Side-chain replacements in a nanobody against a SprT-like domain-containing protein

The target is a SprT-like domain-containing protein from Actinomycetes, possibly one domain of it: MDLHDAQRLARELMAEHGLDGWRFRFDRARRRAGVCRHDRREIGLSAPLTALYSEADVRETLLHEIAHALVGAKHGHDAVWRATAVRIGASGRRLVSDEAPRVEGDWVGTCPAGHRVTRFRRPARPQACARCSSTFDPRFLLTWTHRGVPVPGLSRLPDGGAGAGAPGRAGPLDPQAVRPGERLRVTVPGRYEGVVGVVVRRGRTRFHLDVPGGLLTVPFAGVERAP

The starting binder is a nanobody (VHH) of 125 residues: QVQLVESGGGSVQAGGSLRLSCAASGYTESTLYMGWFRQAPGKEREGVAALNLIFGHTYYADSVKGRFTVSLDNAKNTVYLQMNSLKPEDTALYYCAATEQLIDDEHPASSYQYWGQGTQVTVSA

Computed backbone of the complex, before any changes:
Amino acid sequence: MDLHDAQRLARELMAEHGLDGWRFRFDRARRRAGVCRHDRREIGLSAPLTALYSEADVRETLLHEIAHALVGAKHGHDAVWRATAVRIGASGRRLVSDEAPRVEGDWVGTCPAGHRVTRFRRPARPQACARCSSTFDPRFLLTWTHRGVPVPGLSRLPDGGAGAGAPGRAGPLDPQAVRPGERLRVTVPGRYEGVVGVVVRRGRTRFHLDVPGGLLTVPFAGVERAP
Amino acid sequence: QVQLVESGGGSVQAGGSLRLSCAASGYTESTLYMGWFRQAPGKEREGVAALNLIFGHTYYADSVKGRFTVSLDNAKNTVYLQMNSLKPEDTALYYCAATEQLIDDEHPASSYQYWGQGTQVTVSA
């Protein structure tokens, strides 16, 4: 979404829901789409993430944070918050759309069950999938890559086997044949339309492109080959 | 909040180079743009160069394109202006500026919230 349009939408929704004494700000956060700061009476959006999202996704994020402002700081994503979020036209769920382009961390951990996590910083030690087990279970040890490069020291226990990095593919232009180092153009409508990036890796459903300003994740259908 | 301190100004002959520094304190993830402005005697303050901190894009006035380079050292919270092939018309008081406001493709001085005190650059023929 255009950031000026998102700012206008944010101020309109805040005024509509009685937050005239509150302010709107962007920040450069990459790990969360929105924030409600009760101590500052502030609604915030991530500028880099907002630029990647549809108007519908941004509206949902704003209504989510407005619901936090309306119910007060003592409520998380509880029943009181959810009832307010639904009343003002939100889904009452955590955002973002899985189909939107997003800024992701460079460190990718994959469990044997296919669950994926990303980090912006190197993990300090080997980790197991928290979705498969609430406690550390070596059966669900994460296999780590950094920008598509295997990190064996994080992908095994001290006396265990090494994990593997993301597989490479070669061949004609299709998602399975795109190789690291190839140039792709973003075709997804929005601020990143027409941007050319270098493939860092192919994810399960998205390409990871090195573009100006960082690592961009784009759906397979949202790109074309560039010269 | 955000405080900016310029340094690196001075006198140089035409064709010379200078590097200006802007040390920022109170610099946060809410800062969206940082830039350099200049004001010659009897003239209005004009934009020289800017850095979009959201996407890393750079903007230059036409009069300085190919001669000046803006960059950021995130570890030191310091913005630099490398000025090469300096001309007498580059003589001005140079200001560092920052903002938390969204800016269009133009970077007018009115869009910037935080200002340094300025550093003098003098280019002799």
């Amino acid at each position: 979404m255009d950031l000026h349009d998102a700012q206008r939408l944010a101020r309109e929704l805040m005024a509509e829901h009685g937050l005239d004494g509150w302010r709107f700000r962007f920040d450069r956060a990459r790990r969360r789409a929105g924030v409600c700061r009760h101590d500052r009476r502030e609604i915030g959006l991530s500028a880099p993430l907002t630029a990647l999202y549809s108007e519908a996704d941004v509206r949902e994020t704003l209504l989510h944070e407005i619901a936090h402002a309306l119910v007060g700081a003592k409520h998380g994503h509880d029943a009181v918050w959810r009832a307010t979020a639904v009343r003002i036209g939100a889904s009452g769920r955590r955002l973002v759309s899985d189909e939107a382009p997003r800024v992701e961390g460079d460190w990718v951990g994959t469990c044997p069950a296919g669950h994926r996590v990303t980090r912006f910083r190197r993990p300090a030690r080997p980790q197991a999938c928290a979705r498969c087990s609430s406690t550390f279970d070596p059966r669900f040890l994460l296999t780590w890559t950094h920008r598509g490069v295997p990190v064996p020291g994080l992908s095994r226990l001290p006396d265990g086997g090494a994990g593997a990095g993301a597989p490479g593919r070669a061949g004609p232009l299709d998602p399975q044949a795109v190789r690291p180092g190839e140039r792709l153009r973003v075709t997804v409508p929005g601020r990143y339309e027409g941007v050319v990036g270098v493939v860092v890796r192919r994810g399960r459903t998205r390409f990871h492109l090195d573009v100006p300003g960082g690592l961009l994740t784009v759906p397979f259908a949202g790109v074309e080959r560039a010269p | 909040q955000v405080q900016l301190v310029e340094s690196g100004g001075g006198s140089v002959q035409a064709g010379g180079s200078l590097r200006l520094s802007c040390a920022a304190s109170g610099y946060t993830e809410s800062t969206l743009y940082m830039g350099w402005f200049r004001q010659a005697p009897g003239k209005e303050r004009e934009g020289v160069a800017a850095l979009n901190l959201i996407f890393g894009h750079t903007y230059y006035a036409d009069s300085v394109k190919g001669r000046f380079t803006v960059s950021l050292d995130n570890a030191k919270n310091t913005v630099y202006l490398q000025m090469n092939s300096l001309k007498p018309e580059d003589t001005a008081l140079y200001y560092c500026a920052a903002t938390e406001q969204l800016i269009d493709d133009e970077h007018p001085a009115s869009s910037y919230q935080y200002w340094g005190q300025g550093t003098q650059v003098t280019v002799s023929a």

Numbering runs sequentially along each chain, with no antibody scheme. The site centers on the target's R25 to R28, where a strand runs into a loop, and includes its helical residues L3, H4, A47, P48 and A51. Of the nanobody's binding loops, CDR1 hydrogen-bonds to R28, CDR2 rests on R28, A47, P48 and A51, and CDR3 reaches L3, H4, R25 and F26.

All structures and outcomes here are computed, so each statement about binding is a prediction and not a measurement. Every candidate carries replacements in the nanobody and is compared with the baseline, the best design so far.

How do S30H in CDR1, L53G in CDR2 and E100Y in CDR3 affect the starting design?

Result: Predicted binding is far weaker, and the baseline stands. In the starting binder, S30 grazes the target's F26 and D27, L53 lies against its R28, and E100 forms a salt bridge with its R25. The candidate cannot be placed reliably. Glycine removes a packing side chain and tyrosine removes a charge, but no single replacement can be blamed.

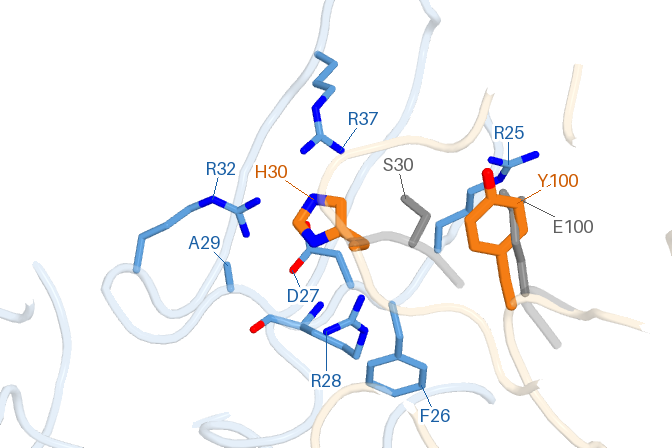
S30H and E100Y near target R25, F26 and D27, with old side chains gray, new ones orange and target residues blue. The close-ups each come from a single predicted structure, whose polar contacts are dashed; some don't hold up in repeat predictions, and the text doesn't count them.

What follows from T31V in CDR1 with E100T and D104K in CDR3?

Result: Predicted binding is essentially unchanged, so the replacements are not kept. Binder position 31 bonds to target R28 through the backbone, which valine preserves. T100 trades the salt bridge to target R25 for a hydrogen bond, and K104 leans on target H4 where aspartate made a hydrogen bond. The pose shifts and binder Y27 gains a hydrogen bond to target E42, so gains and losses may cancel.

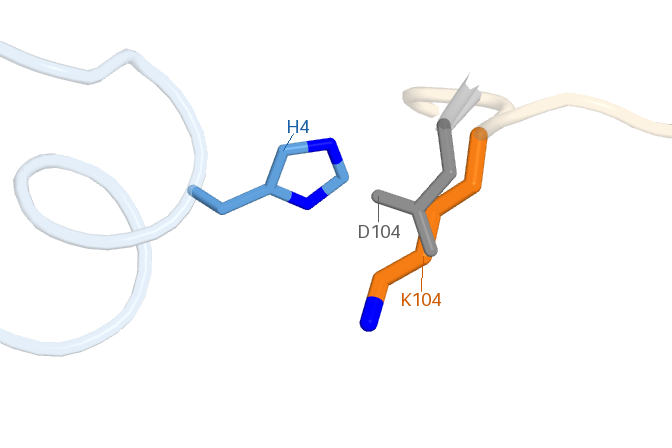
D104K beside target H4.

What happens when CDR1 takes E29W and L32P?

Result: The candidate is predicted to bind far more weakly and is dropped. Binder E29 pairs backbone to backbone with target R28, and L32 sits against target F26 and D27. No dependable pose emerges after the change. Proline restricts the backbone and tryptophan adds bulk, so either could disturb this closely fitted loop.

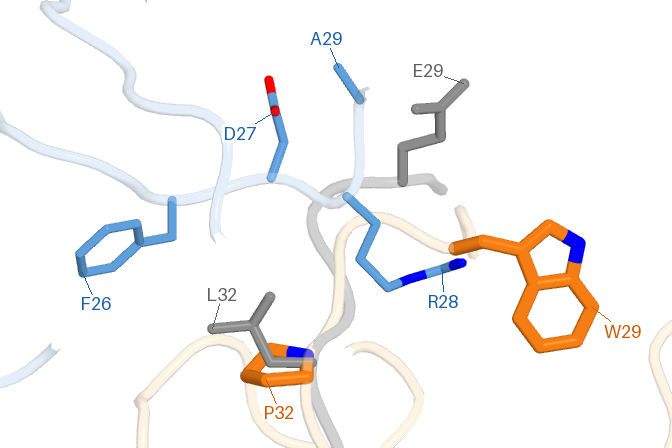
E29W and L32P with target F26, D27, R28 and A29.

How does the design fare with G56D and H57E in CDR2?

Result: Predicted binding is stronger, and this becomes the baseline. Neither original residue has a lasting contact. In a shifted pose, binder E57 forms a salt bridge with target R201, hydrogen-bonds to H208 and rests on L215, while binder D56 only brushes target R30. The binder's L53, I54 and F55 also gain contacts with target R30, L3 and R201, respectively. Acidic side chains plausibly suit these arginines, though the two replacements are not tested apart.

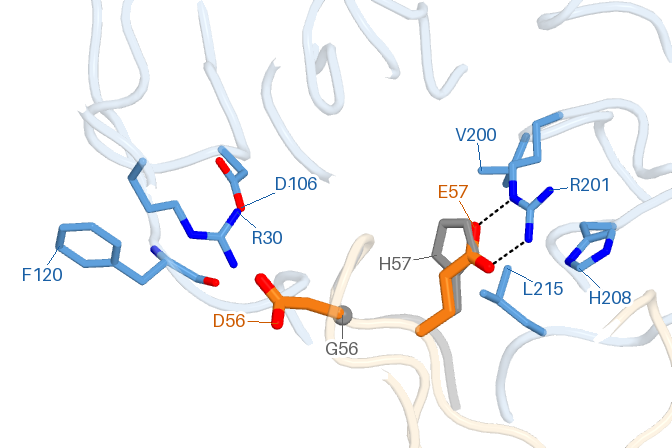
G56D and H57E with target R30, R201, H208 and L215.

What do L53Q and F55Y, also in CDR2, do to this baseline?

Result: They make predicted binding far weaker and are discarded. Binder L53 lies along target R28 and F55 against target A51 and R201, whereas the candidate has no trustworthy placement. Both replacements add polar groups, which may fit poorly where nonpolar side chains supply the packing.

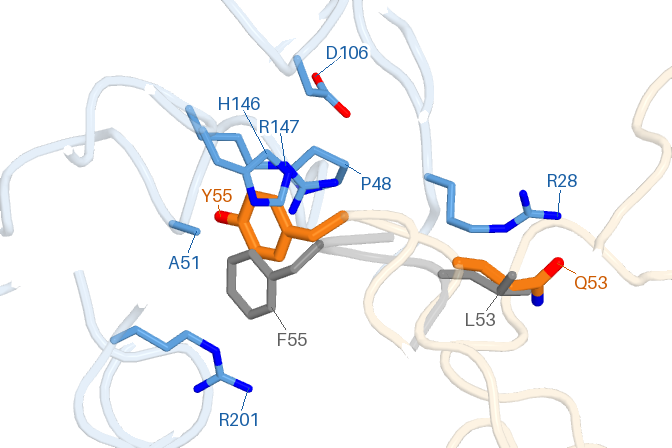
L53Q and F55Y near target R28, P48, A51 and R201.

What is the effect of E29Q in CDR1 together with D105S in CDR3?

Result: Modeled binding is much weaker, leaving the baseline in place. Binder E29 holds target R28 through the backbone, while D105 in this pose hydrogen-bonds to target T205, R206 and H208. The new contacts are unknown because the pose is uncertain. Each replacement removes a negative charge facing an arginine-rich target, which may contribute.

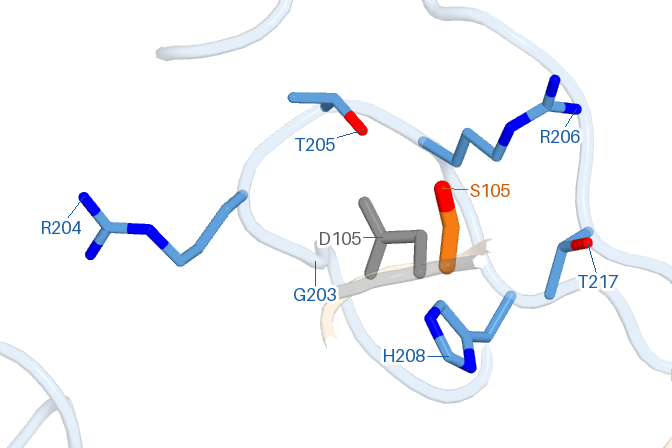
D105S near target T205, R206 and H208.

How does a candidate with T28V and S30V in CDR1 and E100T in CDR3 compare?

Result: Its predicted binding is far weaker, and it is set aside. In the baseline, binder T28 makes a backbone hydrogen bond to target R28, S30 bonds to the backbone of target F26, and E100 pairs with target R25. The candidate finds no reliable pose. Losing the salt bridge is a possible cause, although E100T was tolerated earlier in different company.

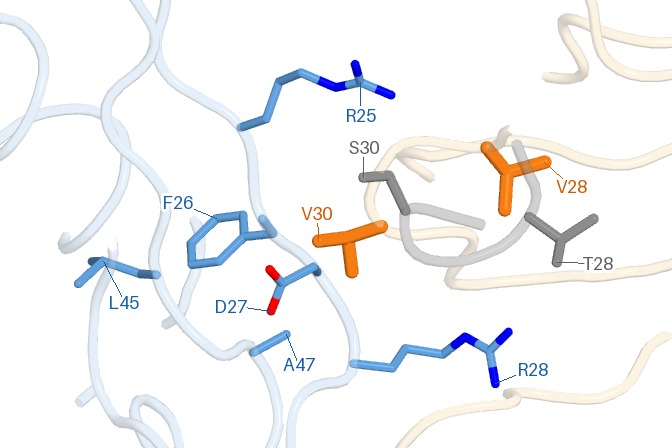
T28V and S30V with target R25, F26, D27 and R28.

What comes of combining S30V and T31V in CDR1 with D104K in CDR3?

Result: Stronger binding is predicted, and all three are carried forward. Binder V30 gives up serine's bond to target F26 and settles against target R25, perhaps using the nonpolar stem of that arginine. V31 keeps the backbone bond to target R28. K104 rests on target H4, losing aspartate's hydrogen bond there and its salt bridge with target R204. As the pose shifts, binder F55 and E57 move from target R201 to R191, and Y27 packs against target E42. The gain belongs to the combination.

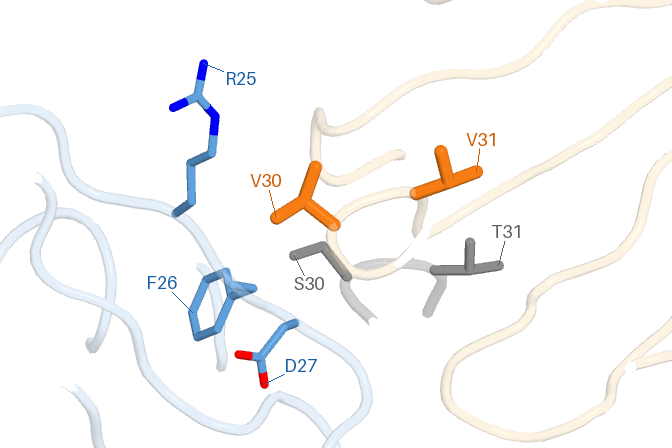
S30V and T31V beside target R25, F26 and D27.

How does this baseline respond to T28V and E100T alone?

Result: Predicted binding becomes far weaker, so the pair is rejected. No credible pose is found. Binder T28 bonds to target R28 through the backbone, which valine could also do, but threonine cannot reproduce E100's salt bridge with target R25. That makes E100T the likelier cause, by inference.

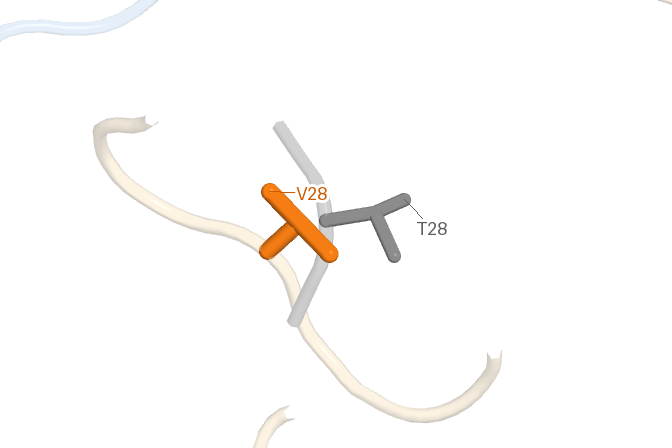
T28V, with no target residue close enough to be drawn.

What if H107L in CDR3 accompanies T28V and E100T?

Result: Again predicted binding is far weaker than the baseline's, and nothing is kept. Binder H107 has no persistent contact with the target, and the candidate still cannot be placed with confidence. Leucine there evidently does not offset the other replacements, which remove the charge paired with target R25.

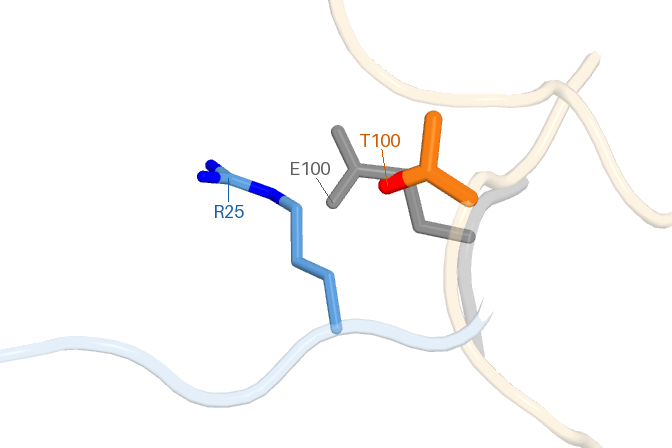
E100T near target R25.

What happens with E100T, P108A and A109P, all in CDR3?

Result: This candidate is expected to bind far more weakly and is not adopted. Binder T100 loses steady contact with target R25, and positions 108 and 109 have none before or after. The pose shifts, and despite some new packing elsewhere, binder Y27 loses its hydrogen bonds to target R37 and E42 and its packing against R40. Moving a proline may reshape CDR3 and compound the loss of the salt bridge.

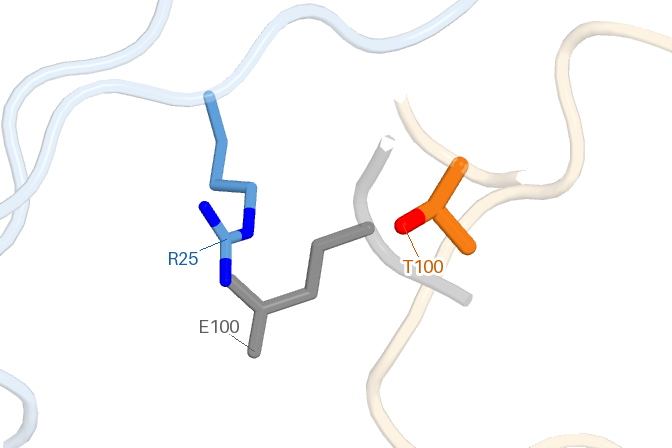
E100T shown with target R25.

How does T28V in CDR1 fare alongside E106L and H107L in CDR3?

Result: Predicted binding is stronger, making this the baseline. Binder V28 retains the backbone bond to target R28, and positions 106 and 107 make no steady contact in either form. Framework residue N74 gains a hydrogen bond to target R28, while K104 leaves target H4. These contacts do not clearly explain the gain. They do show that T28V can be accommodated, which points further toward E100T in the earlier pairings.

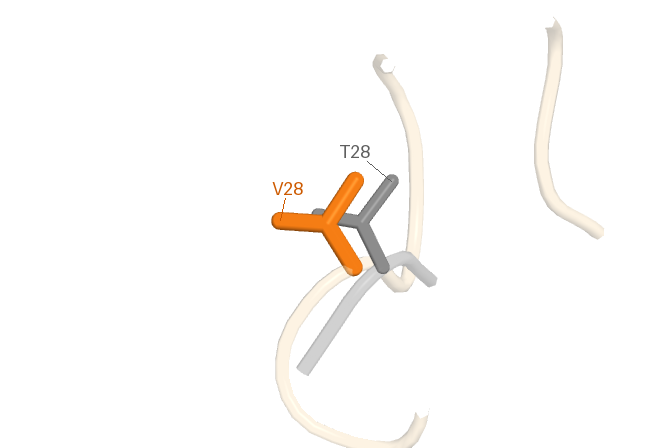
T28V, with no target residue within drawing range.

What do V30Y in CDR1 and L53Y and I54L in CDR2 bring?

Result: They bring far weaker predicted binding, and the baseline holds. Binder Y30 stays on target R25 and adds hydrogen bonds to R40 and E42, but the pose shifts and binder Y27 loses its bonds to target R37 and E42. Y53 exchanges packing against target R28 for a backbone bond. L54 touches only target A47, where isoleucine also reaches L3 and P48. The new polar contacts apparently fail to repay the displaced ones.

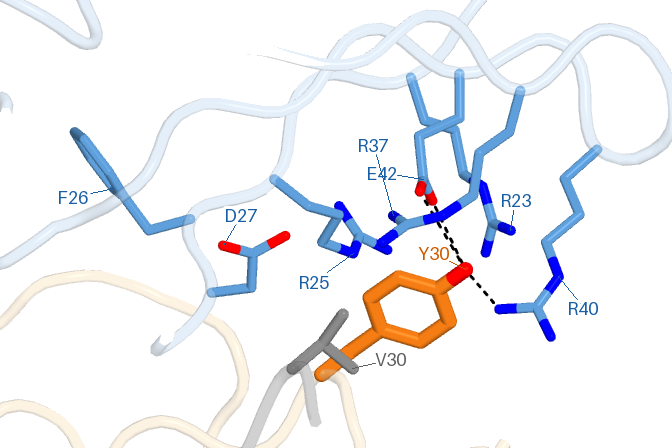
V30Y among target R25, R37, R40 and E42.

What is the outcome of L32D in CDR1 with E100L and L102W in CDR3?

Result: Computed binding is far weaker, and the candidate is dropped. Binder L32 and L102 both lie against target F26, with L102 also meeting target L3 and H4, while E100 pairs with target R25. No convincing pose remains. A charge beside the phenylalanine, a lost salt bridge and an oversized ring are all plausible causes.

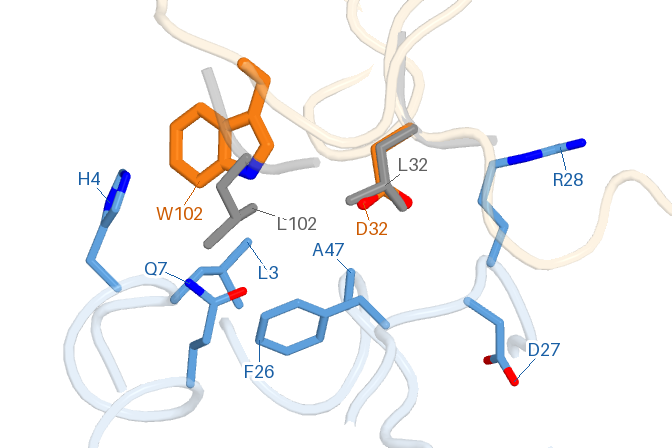
L32D and L102W near target L3, H4 and F26.

How do L32F in CDR1 and I54V and D56L in CDR2 compare with the baseline?

Result: Predicted binding is far weaker, so none is retained. Binder L32 fits against target F26, I54 spans target L3, A47 and P48, and D56 only skims target R30. The candidate's placement is unresolved. Positions 32 and 54 stay nonpolar, so size and shape may matter there, although losing the charge at 56 could also contribute.

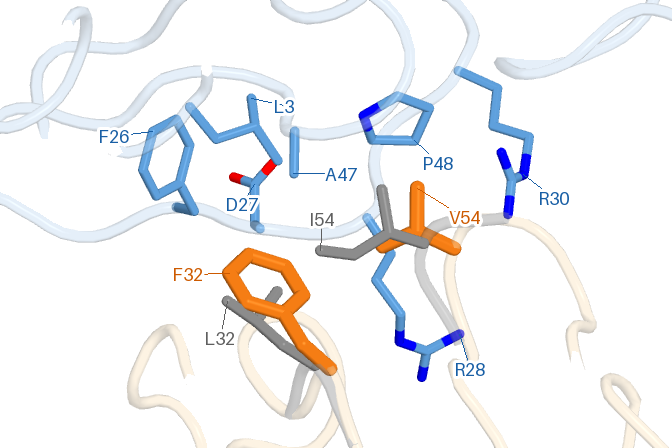
L32F and I54V with target L3, F26, A47 and P48.

The best design carries T28V, S30V, T31V, G56D, H57E, D104K, E106L and H107L. Its interface is confidently modeled, and its predicted binding is far stronger than that of the start. Its sequence is: QVQLVESGGGSVQAGGSLRLSCAASGYVEVVLYMGWFRQAPGKEREGVAALNLIFDETYYADSVKGRFTVSLDNAKNTVYLQMNSLKPEDTALYYCAATEQLIKDLLPASSYQYWGQGTQVTVSA

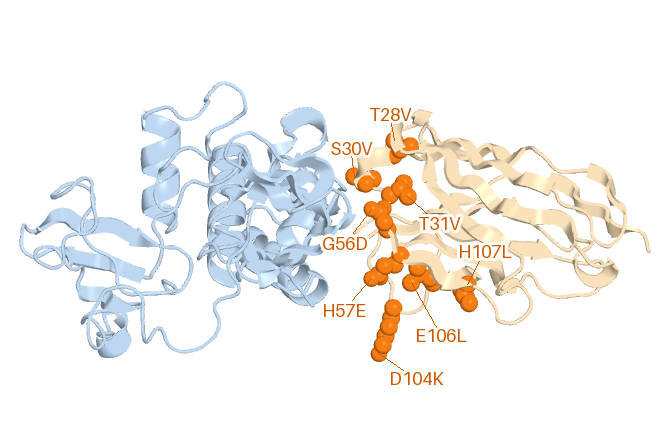
The whole final complex, with the target pale blue, the binder pale orange and side chains that differ from the start as orange spheres.

The predictions favor a binder whose CDR1 holds target R28 through backbone bonds at positions 28, 29 and 31. Valine is accepted at 28 and 31, and at 30, where it meets target R25. Binder Y27 supplies a ring and hydrogen bonds to the patch of target R37, R40 and E42, and a negatively charged E100 complements target R25. Acidic residues at 56 and 57 are favored as a pair, although neither is among the final design's main contacts.

Around this core, the models prefer closely fitted nonpolar side chains: binder L32 and L102 on target F26, L53 on target R28, I54 on target L3, A47 and P48, and F55 on target A51. They disfavor making these positions polar or changing their shape, putting proline at 32, removing the charge at 100 in most combinations, and adding contacts at the expense of binder Y27. Because every candidate combines replacements, these preferences are inferences from groups of changes.